Designing a minibinder against a Jiella response regulator

The surface covered by the binder was a largely nonpolar helical face, dotted with serines and edged by charged side chains, together with neighbouring strands and loops. It belonged to a response regulator transcription factor from Jiella. None of the binders described here was made or assayed, so all structures and effects on binding are computed predictions.

Target sequence: MGNFAEIPSVFCICRDTAERDCYVEYGRALVWQVWTSLDCDEATDELEIRTFDVLVIAGMVQNTLGATLLERIRNKPGPNQITPAILVVDHKNISEAAALGRRDHINIEHIEFGQMLMSSFRIIITGIIAGKIKESGSADRPAL

Starting binder sequence: MTALEKFKIEIENNLKVLFRRLEKTKAKLAKAKAEGKSGEEVDKYKGKVILLKMHIANIEGTLEFAEEKLRKQ

Predicted structure:
């Protein structure tokens, strides 16, 4: 388990290449396992075979609302059925995100992409993972 | 300085940036209203303020968590 178990694994399902490239760079700078996808089918396939610590989902992915994609993940058994998620929205999608937040009890954060500084990315995800570990009663994860 | 103490400082610095952005965004909203900009443009800035406040609240929650961990050292 060692050091591999303590490196955050984050799946970023992105709106466009600008978002993807940004998260790839954040992963490199933080020395985290950051996975990315621009494609709903590709993302769905990966989510069925690999458990992540946190999902970061764009407000829109290939003409599908990110909230809809997250709802699909939550509504059937799978490795990420309860994985904490960050829903990256803009002012046009606040109501869809809020509706999902009422139905989904797992860490949905509403951040406009332009506000997602690398420090915000690190802080939010570290807090989510630390809360998840604390709730399980496991040993502290040294992401800090 | 410990890793946790460095993390707390990082959070505090992030909050300073976010509060500044919030002030600037509120000012843009006020200016848009004063200049009689379209309802769509005014709603854009209102939404940005809401999102920024939610972002700040999340970061503040993480700060509280970090502070609690530091007290338990």
């Amino acid at each position: 388990m060692g050091n591999f178990a303590e490196i955050p694994s984050v799946f970023c399902i992105c709106r466009d290449t600008a978002e993807r490239d940004c998260y790839v760079e954040y992963g490199r700078a933080l020395v985290w396992q950051v996975w990315t996808s621009l494609d709903c089918d590709e993302a769905t396939d990966e989510l069925e075979i690999r458990t992540f610590d946190v999902l970061v989902i764009a407000g829109m992915v290939q003409n599908t609302l990110g909230a809809t994609l997250l709802e699909r993940i939550r509504n059937k058994p799978g490795p990420n059925q309860i994985t904490p998620a960050i829903l990256v929205v803009d002012h046009k999608n606040i109501s869809e995100a809020a509706a999902l937040g009422r139905r989904d009890h797992i860490n949905i954060e509403h951040i406009e992409f332009g506000q997602m500084l690398m420090s915000s990315f690190r802080i939010i995800i570290t807090g989510i993972i630390a809360g998840k570990i604390k709730e399980s009663g496991s040993a502290d994860r040294p992401a800090l | 300085m410990t890793a946790l103490e460095k993390f707390k400082i990082e959070i505090e610095n992030n909050l300073k940036v976010l509060f500044r952005r919030l002030e600037k965004t509120k000012a843009k909203l006020a200016k848009a209203k004063a200049e009689g900009k379209s309802g769509e443009e005014v709603d854009k800035y209102k939404g940005k303020v809401i999102l920024l406040k939610m972002h700040i609240a999340n970061i503040e929650g993480t700060l509280e968590f970090a502070e609690e961990k530091l007290r338990k050292q």

The 73-residue binder met this surface with two helices. From the first, Phe7, Glu10, Ile11 and Asn14 gathered around the target's Ile123. The second ran from Lys44, beside the target's His91, to Glu68, paired with the target's Lys134. Each mutant was made from and compared with the reference, the best design so far, initially the starting binder.

Arg21Leu ranked far lower than the reference. Arg21, in the binder's first helix, had rested against the target's Leu117. Leucine might seem a natural partner there, but the mutant could not be placed reliably on the target. Arginine's reach or charge may have mattered more than added hydrophobicity.

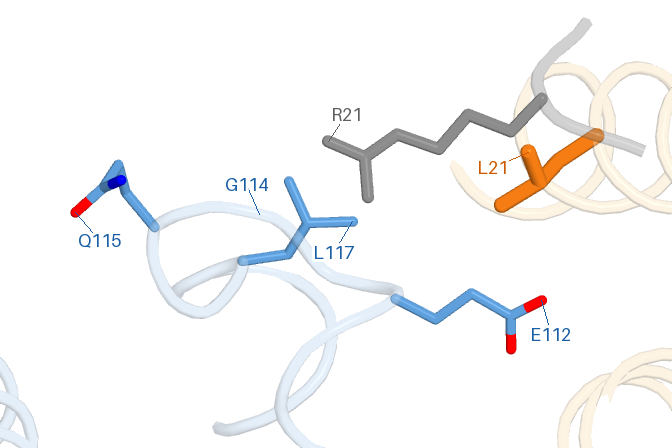
Arg21Leu is shown with the old side chain in gray, the new one in orange, and target residues Glu112, Gly114, Gln115 and Leu117 in blue. The close-ups each come from a single predicted structure, whose polar contacts are dashed; the text goes by what most predictions agree on, which may be fewer bonds.

Ala3Gln/Lys44Arg ranked about level with the reference and was not kept. Position 3, in the first helix, had no lasting target contact with either side chain. In the second helix, arginine lay against the target's His91 as lysine had, preserving both charge and contact.

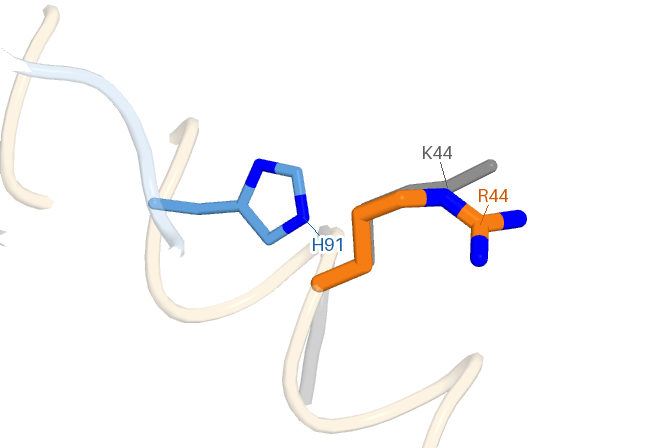
Lys44Arg is shown beside the target's His91.

Ile11Ser was a far poorer predicted binder. The first-helix isoleucine had pressed against the target's Ile123, and with serine no dependable arrangement of the complex emerged. A small polar side chain probably could not replace that hydrophobic contact.

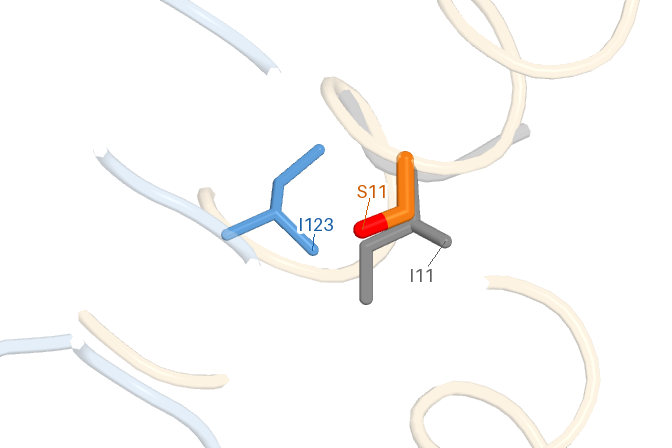
Ile11Ser is overlaid on the reference pose beside the target's Ile123.

Glu10Gln/Leu51Arg ranked far worse. The binder's Glu10 had formed a salt bridge with the target's Arg122, while Leu51, in the second helix, had nestled among the target's Val89, Asp90, Ile94 and His110. The mutant's placement was uncertain. Losing the charge pair or pushing a charge into a partly nonpolar patch could each have been responsible.

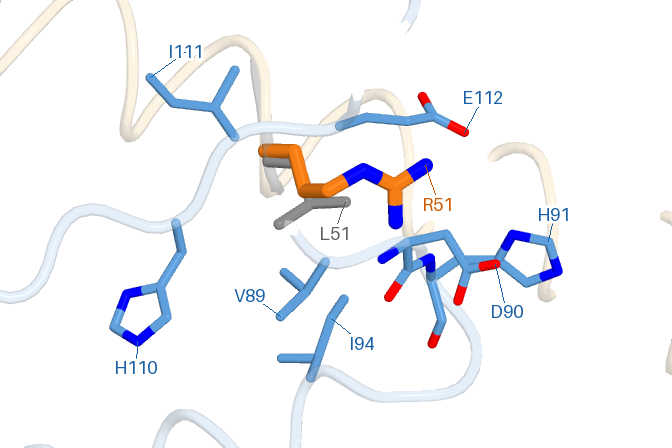
Leu51Arg is overlaid on the reference pose near the target's Val89, Asp90, Ile94 and His110.

With His55Gln, the design ranked much lower. His55, in the second helix, had hydrogen-bonded to the target's Ser120. Glutamine instead bonded to the backbone of the target's Phe113 and Gln115 and leaned on Phe113. Meanwhile, the binder's Leu51 traded target Asp90 for His91, and its Ile59 lost touch with target Ile123. The new hydrogen bonds apparently did not make up for the disturbed fit.

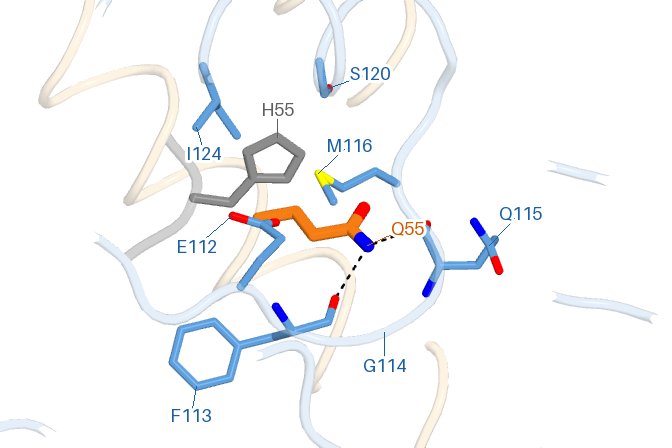
His55Gln is shown with target residues including Phe113, Gln115 and Ser120.

Glu10Asp/Arg21Thr gave a much poorer predicted binder. Both first-helix side chains became shorter, and no convincing complex was found. Aspartate kept the charge but may have fallen short of the target's Arg122, while threonine, like leucine earlier, lacked the length and charge of the arginine beside target Leu117. Their effects could not be separated.

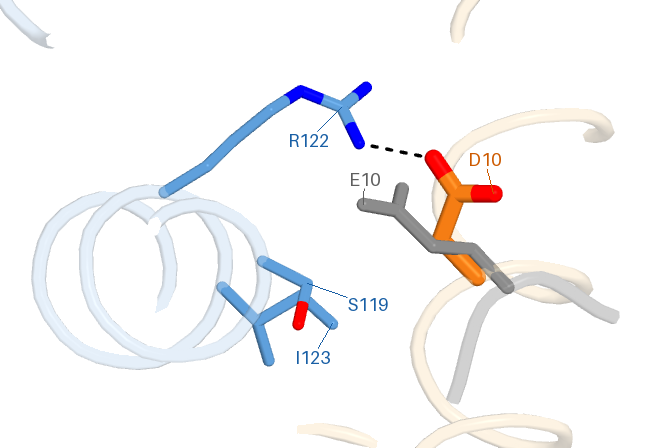
Glu10Asp is shown near the target's Ser119, Arg122 and Ile123.

Phe7Met ranked lower. In the first helix, the phenylalanine ring had covered the target's Arg122, Ile123 and Thr126, whereas methionine only grazed Ile123. The binder's Val17 gained a contact with target Leu117, but a flexible chain seemed a poor replacement for the broad ring.

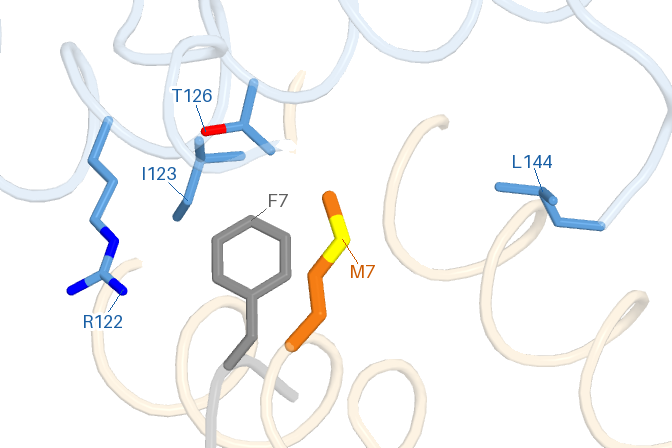
Phe7Met is shown with the target's Arg122, Ile123, Thr126 and Leu144.

Asn58Tyr ranked far worse than the reference. This second-helix asparagine had touched and hydrogen-bonded to the target's Glu109. Tyrosine lay against the target's His110 and Ile124 instead, and the binder shifted, suggesting that the larger side chain did not fit the original arrangement.

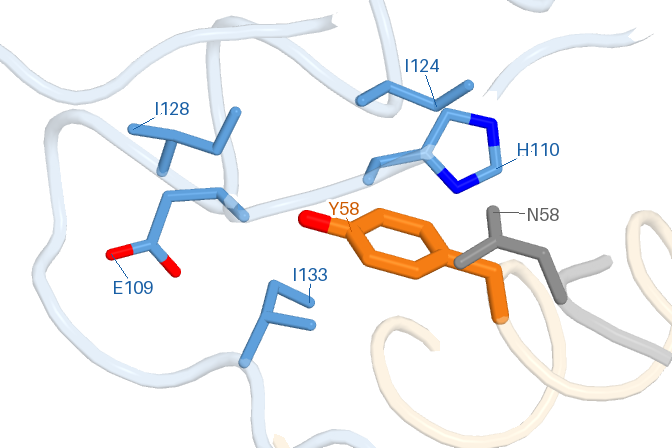
Asn58Tyr is shown with target residues including Glu109, His110 and Ile124.

Gly61Asp ranked higher and became the reference, so subsequent mutants carried Asp61. Neither residue at this second-helix position made a steady target contact, leaving the gain unexplained by direct interactions. Glycine's flexibility tends to destabilize helices, so replacing it may have steadied the binder. In the new reference, the binder's Asn58 lay against target Ile124, and its Thr62 hydrogen-bonded to the backbone of target Ile123.

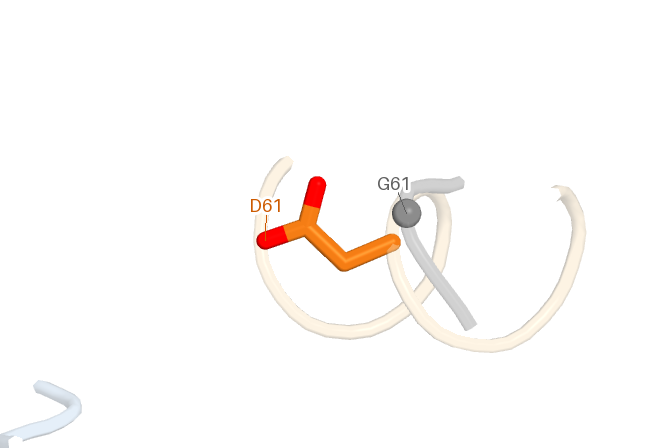
Gly61Asp is shown with no target residue close enough to be drawn.

Leu51His/Glu68Pro ranked far lower than the new reference. Leu51 had contacted the target's Val89, Asp90 and Ile94, and Glu68 had made a salt bridge with target Lys134. The mutant had no reliable placement. Histidine brought polarity to a mostly hydrophobic contact, while proline removed a charge and could have distorted the end of the second helix; either might account for the drop.

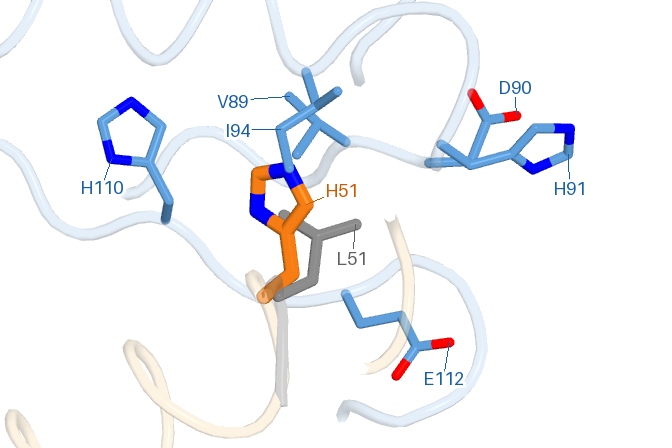
Leu51His is overlaid on the reference pose near the target's Val89, Asp90, His91 and Ile94.

Asn58Asp/Ile59Arg was a far poorer predicted binder. Both second-helix residues had touched the target's Ile124, with Ile59 also reaching Ser120 and Ile123. How the mutant would sit remained unclear. Burying charge against the target's isoleucines was a plausible cost, though neither substitution was tried alone.

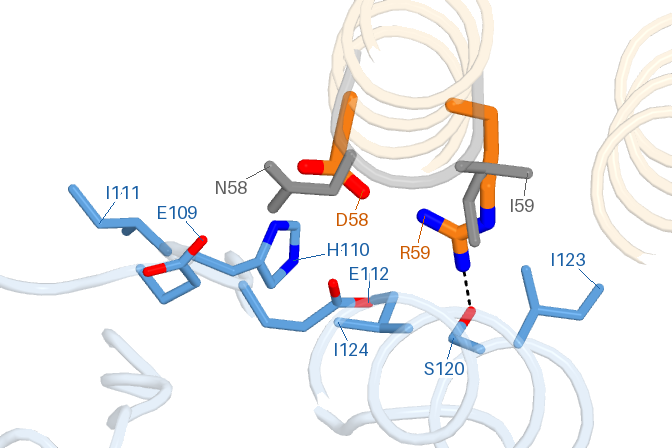
Asn58Asp/Ile59Arg is shown with target residues including Glu109, Ser120, Ile123 and Ile124.

The Glu10Tyr/Lys48Gln mutant ranked much worse. Tyrosine lay across the target's Ser119, Arg122 and Ile123 but could not keep the salt bridge to Arg122. Position 48, in the second helix, only brushed the target before and after. The binder's Asn58 also lost target Ile124, and its Thr62 lost the backbone hydrogen bond and a contact with target Gly127. The missing charge pair was a likely contributor, but was not isolated.

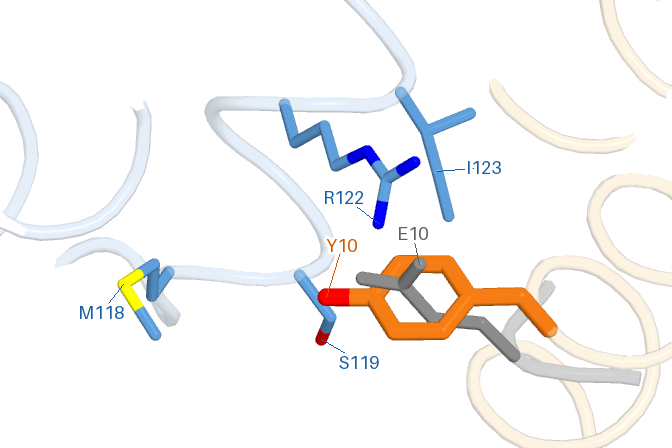
Glu10Tyr is shown with the target's Met118, Ser119, Arg122 and Ile123.

Glu10Tyr/Ile59Pro ranked far lower. No trustworthy complex was obtained. Besides removing the acidic partner of target Arg122, this pair put proline within the second helix, where isoleucine had met the target's Ser120, Ile123 and Ile124. Proline cannot donate a backbone hydrogen bond and may have kinked the helix.

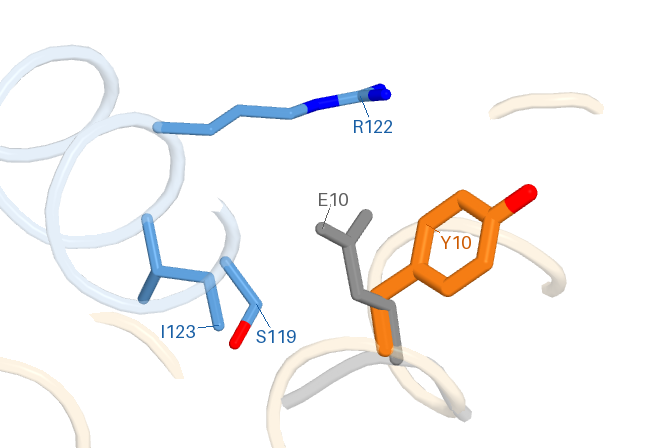
Glu10Tyr is overlaid on the reference pose beside the target's Ser119, Arg122 and Ile123.

Glu41Ile/Asn58His made a much poorer predicted binder. Position 41, early in the second helix, had no steady target contact in either form. Histidine at 58 touched the target's Ile106 rather than Ile124, and the binder's Thr62 lost its bond to the target backbone. As with tyrosine, a ring at 58 may have upset the fit, although an effect of Ile41 could not be excluded.

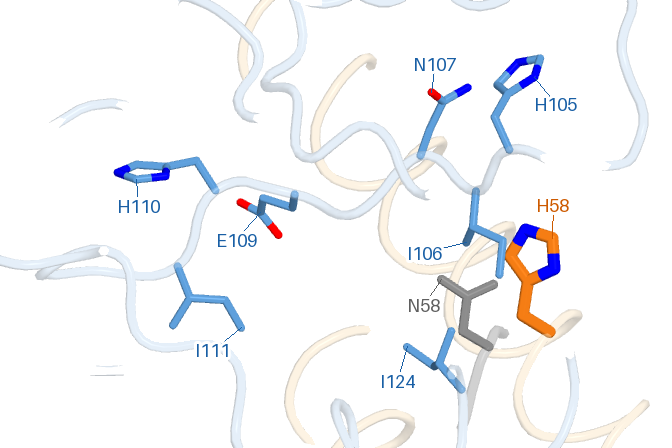
Asn58His is shown with target residues including Ile106, Asn107, Glu109 and Ile124.

Leu4Phe/Leu51Lys ranked far worse. Leu4, early in the first helix, had made no lasting target contact, and the mutant's position could not be established. Lysine at 51 echoed the arginine and histidine mutants, suggesting that the target's Val89 and Ile94 preferred a nonpolar partner despite nearby Asp90. Each of these mutants, however, carried a second substitution.

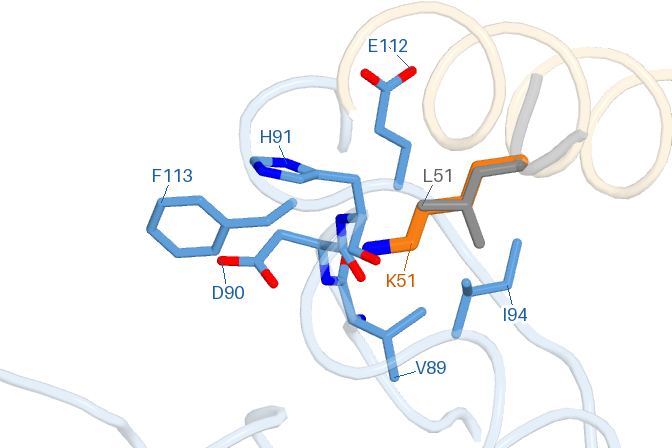
Leu51Lys is overlaid on the reference pose near the target's Val89, Asp90, His91 and Ile94.

With Phe65Thr, the binder ranked much lower. The ring, late in the second helix, had rested on the target's Ala130, which threonine scarcely reached. The binder's Leu51 and His55 gained contacts with target His110 and Glu109, respectively, but Asn58, Ile59 and Thr62 all lost interactions. A large side chain may have been needed to reach the small alanine and keep the helix seated.

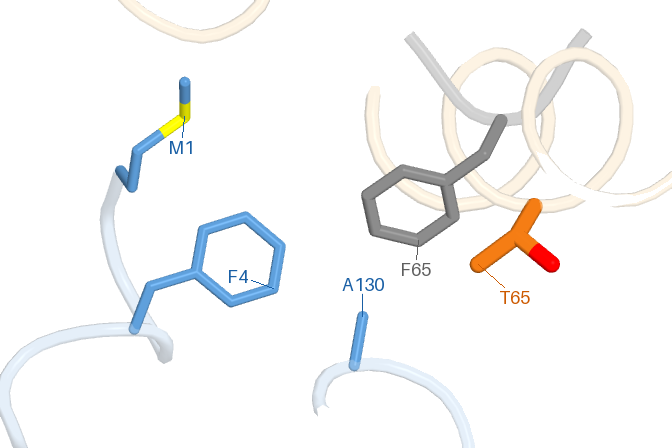
Phe65Thr is shown with the target's Met1, Phe4 and Ala130.

Val17Gly/Thr62Val was a better predicted binder and became the reference. Position 17, in the first helix, went from grazing the target's Leu117 to grazing Met116. Valine at 62 stayed against target Ile123 but gave up threonine's backbone hydrogen bond and its contact with Gly127. The binder shifted, bringing its Arg21, Leu52 and His55 against the target's Ile111, Glu109 and Ile108, respectively, while Asn58 left target Ile124 and Glu68 lost its salt bridge. A more hydrophobic residue at 62 or extra room at 17 may have allowed a better fit, but neither could be credited alone.

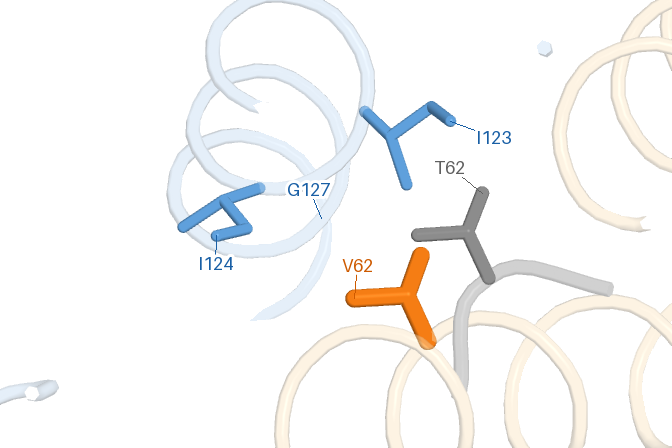
Thr62Val is shown with the target's Ile123, Ile124 and Gly127.

The best design overall therefore carried Val17Gly/Gly61Asp/Thr62Val. It ranked far higher than the starting binder, and its interface was predicted with confidence.

Final binder sequence: MTALEKFKIEIENNLKGLFRRLEKTKAKLAKAKAEGKSGEEVDKYKGKVILLKMHIANIEDVLEFAEEKLRKQ

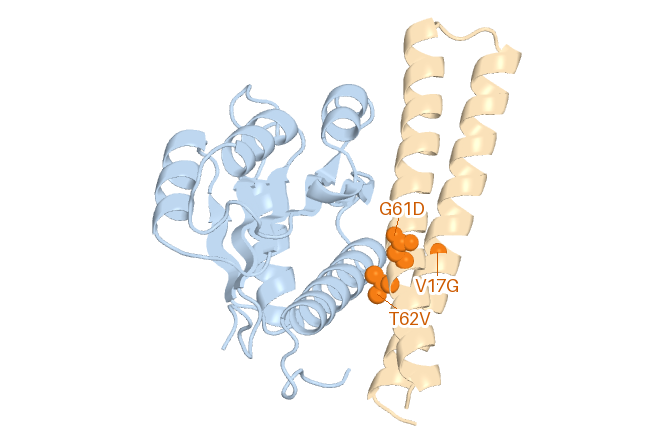
The final complex is shown with the target in pale blue, the binder in pale orange, and the Val17Gly/Gly61Asp/Thr62Val substitutions as orange spheres.

Taken together, the predictions favored a hydrophobic cover over the target's Ile123 and its neighbours, supplied by an aromatic ring at binder position 7 and aliphatic side chains at 11, 59 and 62. On either side, they favored the binder's Leu51 against target Val89 and Ile94, and its bulky Phe65 over target Ala130.

Among polar binder residues, they favored Glu10 paired with target Arg122, His55 bonded to target Ser120, a compact asparagine at 58, and the long Arg21, which finally paired with target Glu112. The binder's Asn14 bonded to target Ser119 and Ser120 but was never varied, and Asp61 helped without a steady target contact. The changes to avoid were shrinking the hydrophobic anchors, replacing Arg21 or His55, and placing a ring at 58. On the less certain evidence of paired substitutions, the predictions also disfavored replacing Glu10, putting polar or charged side chains at 51 or 59, and introducing proline into the second helix.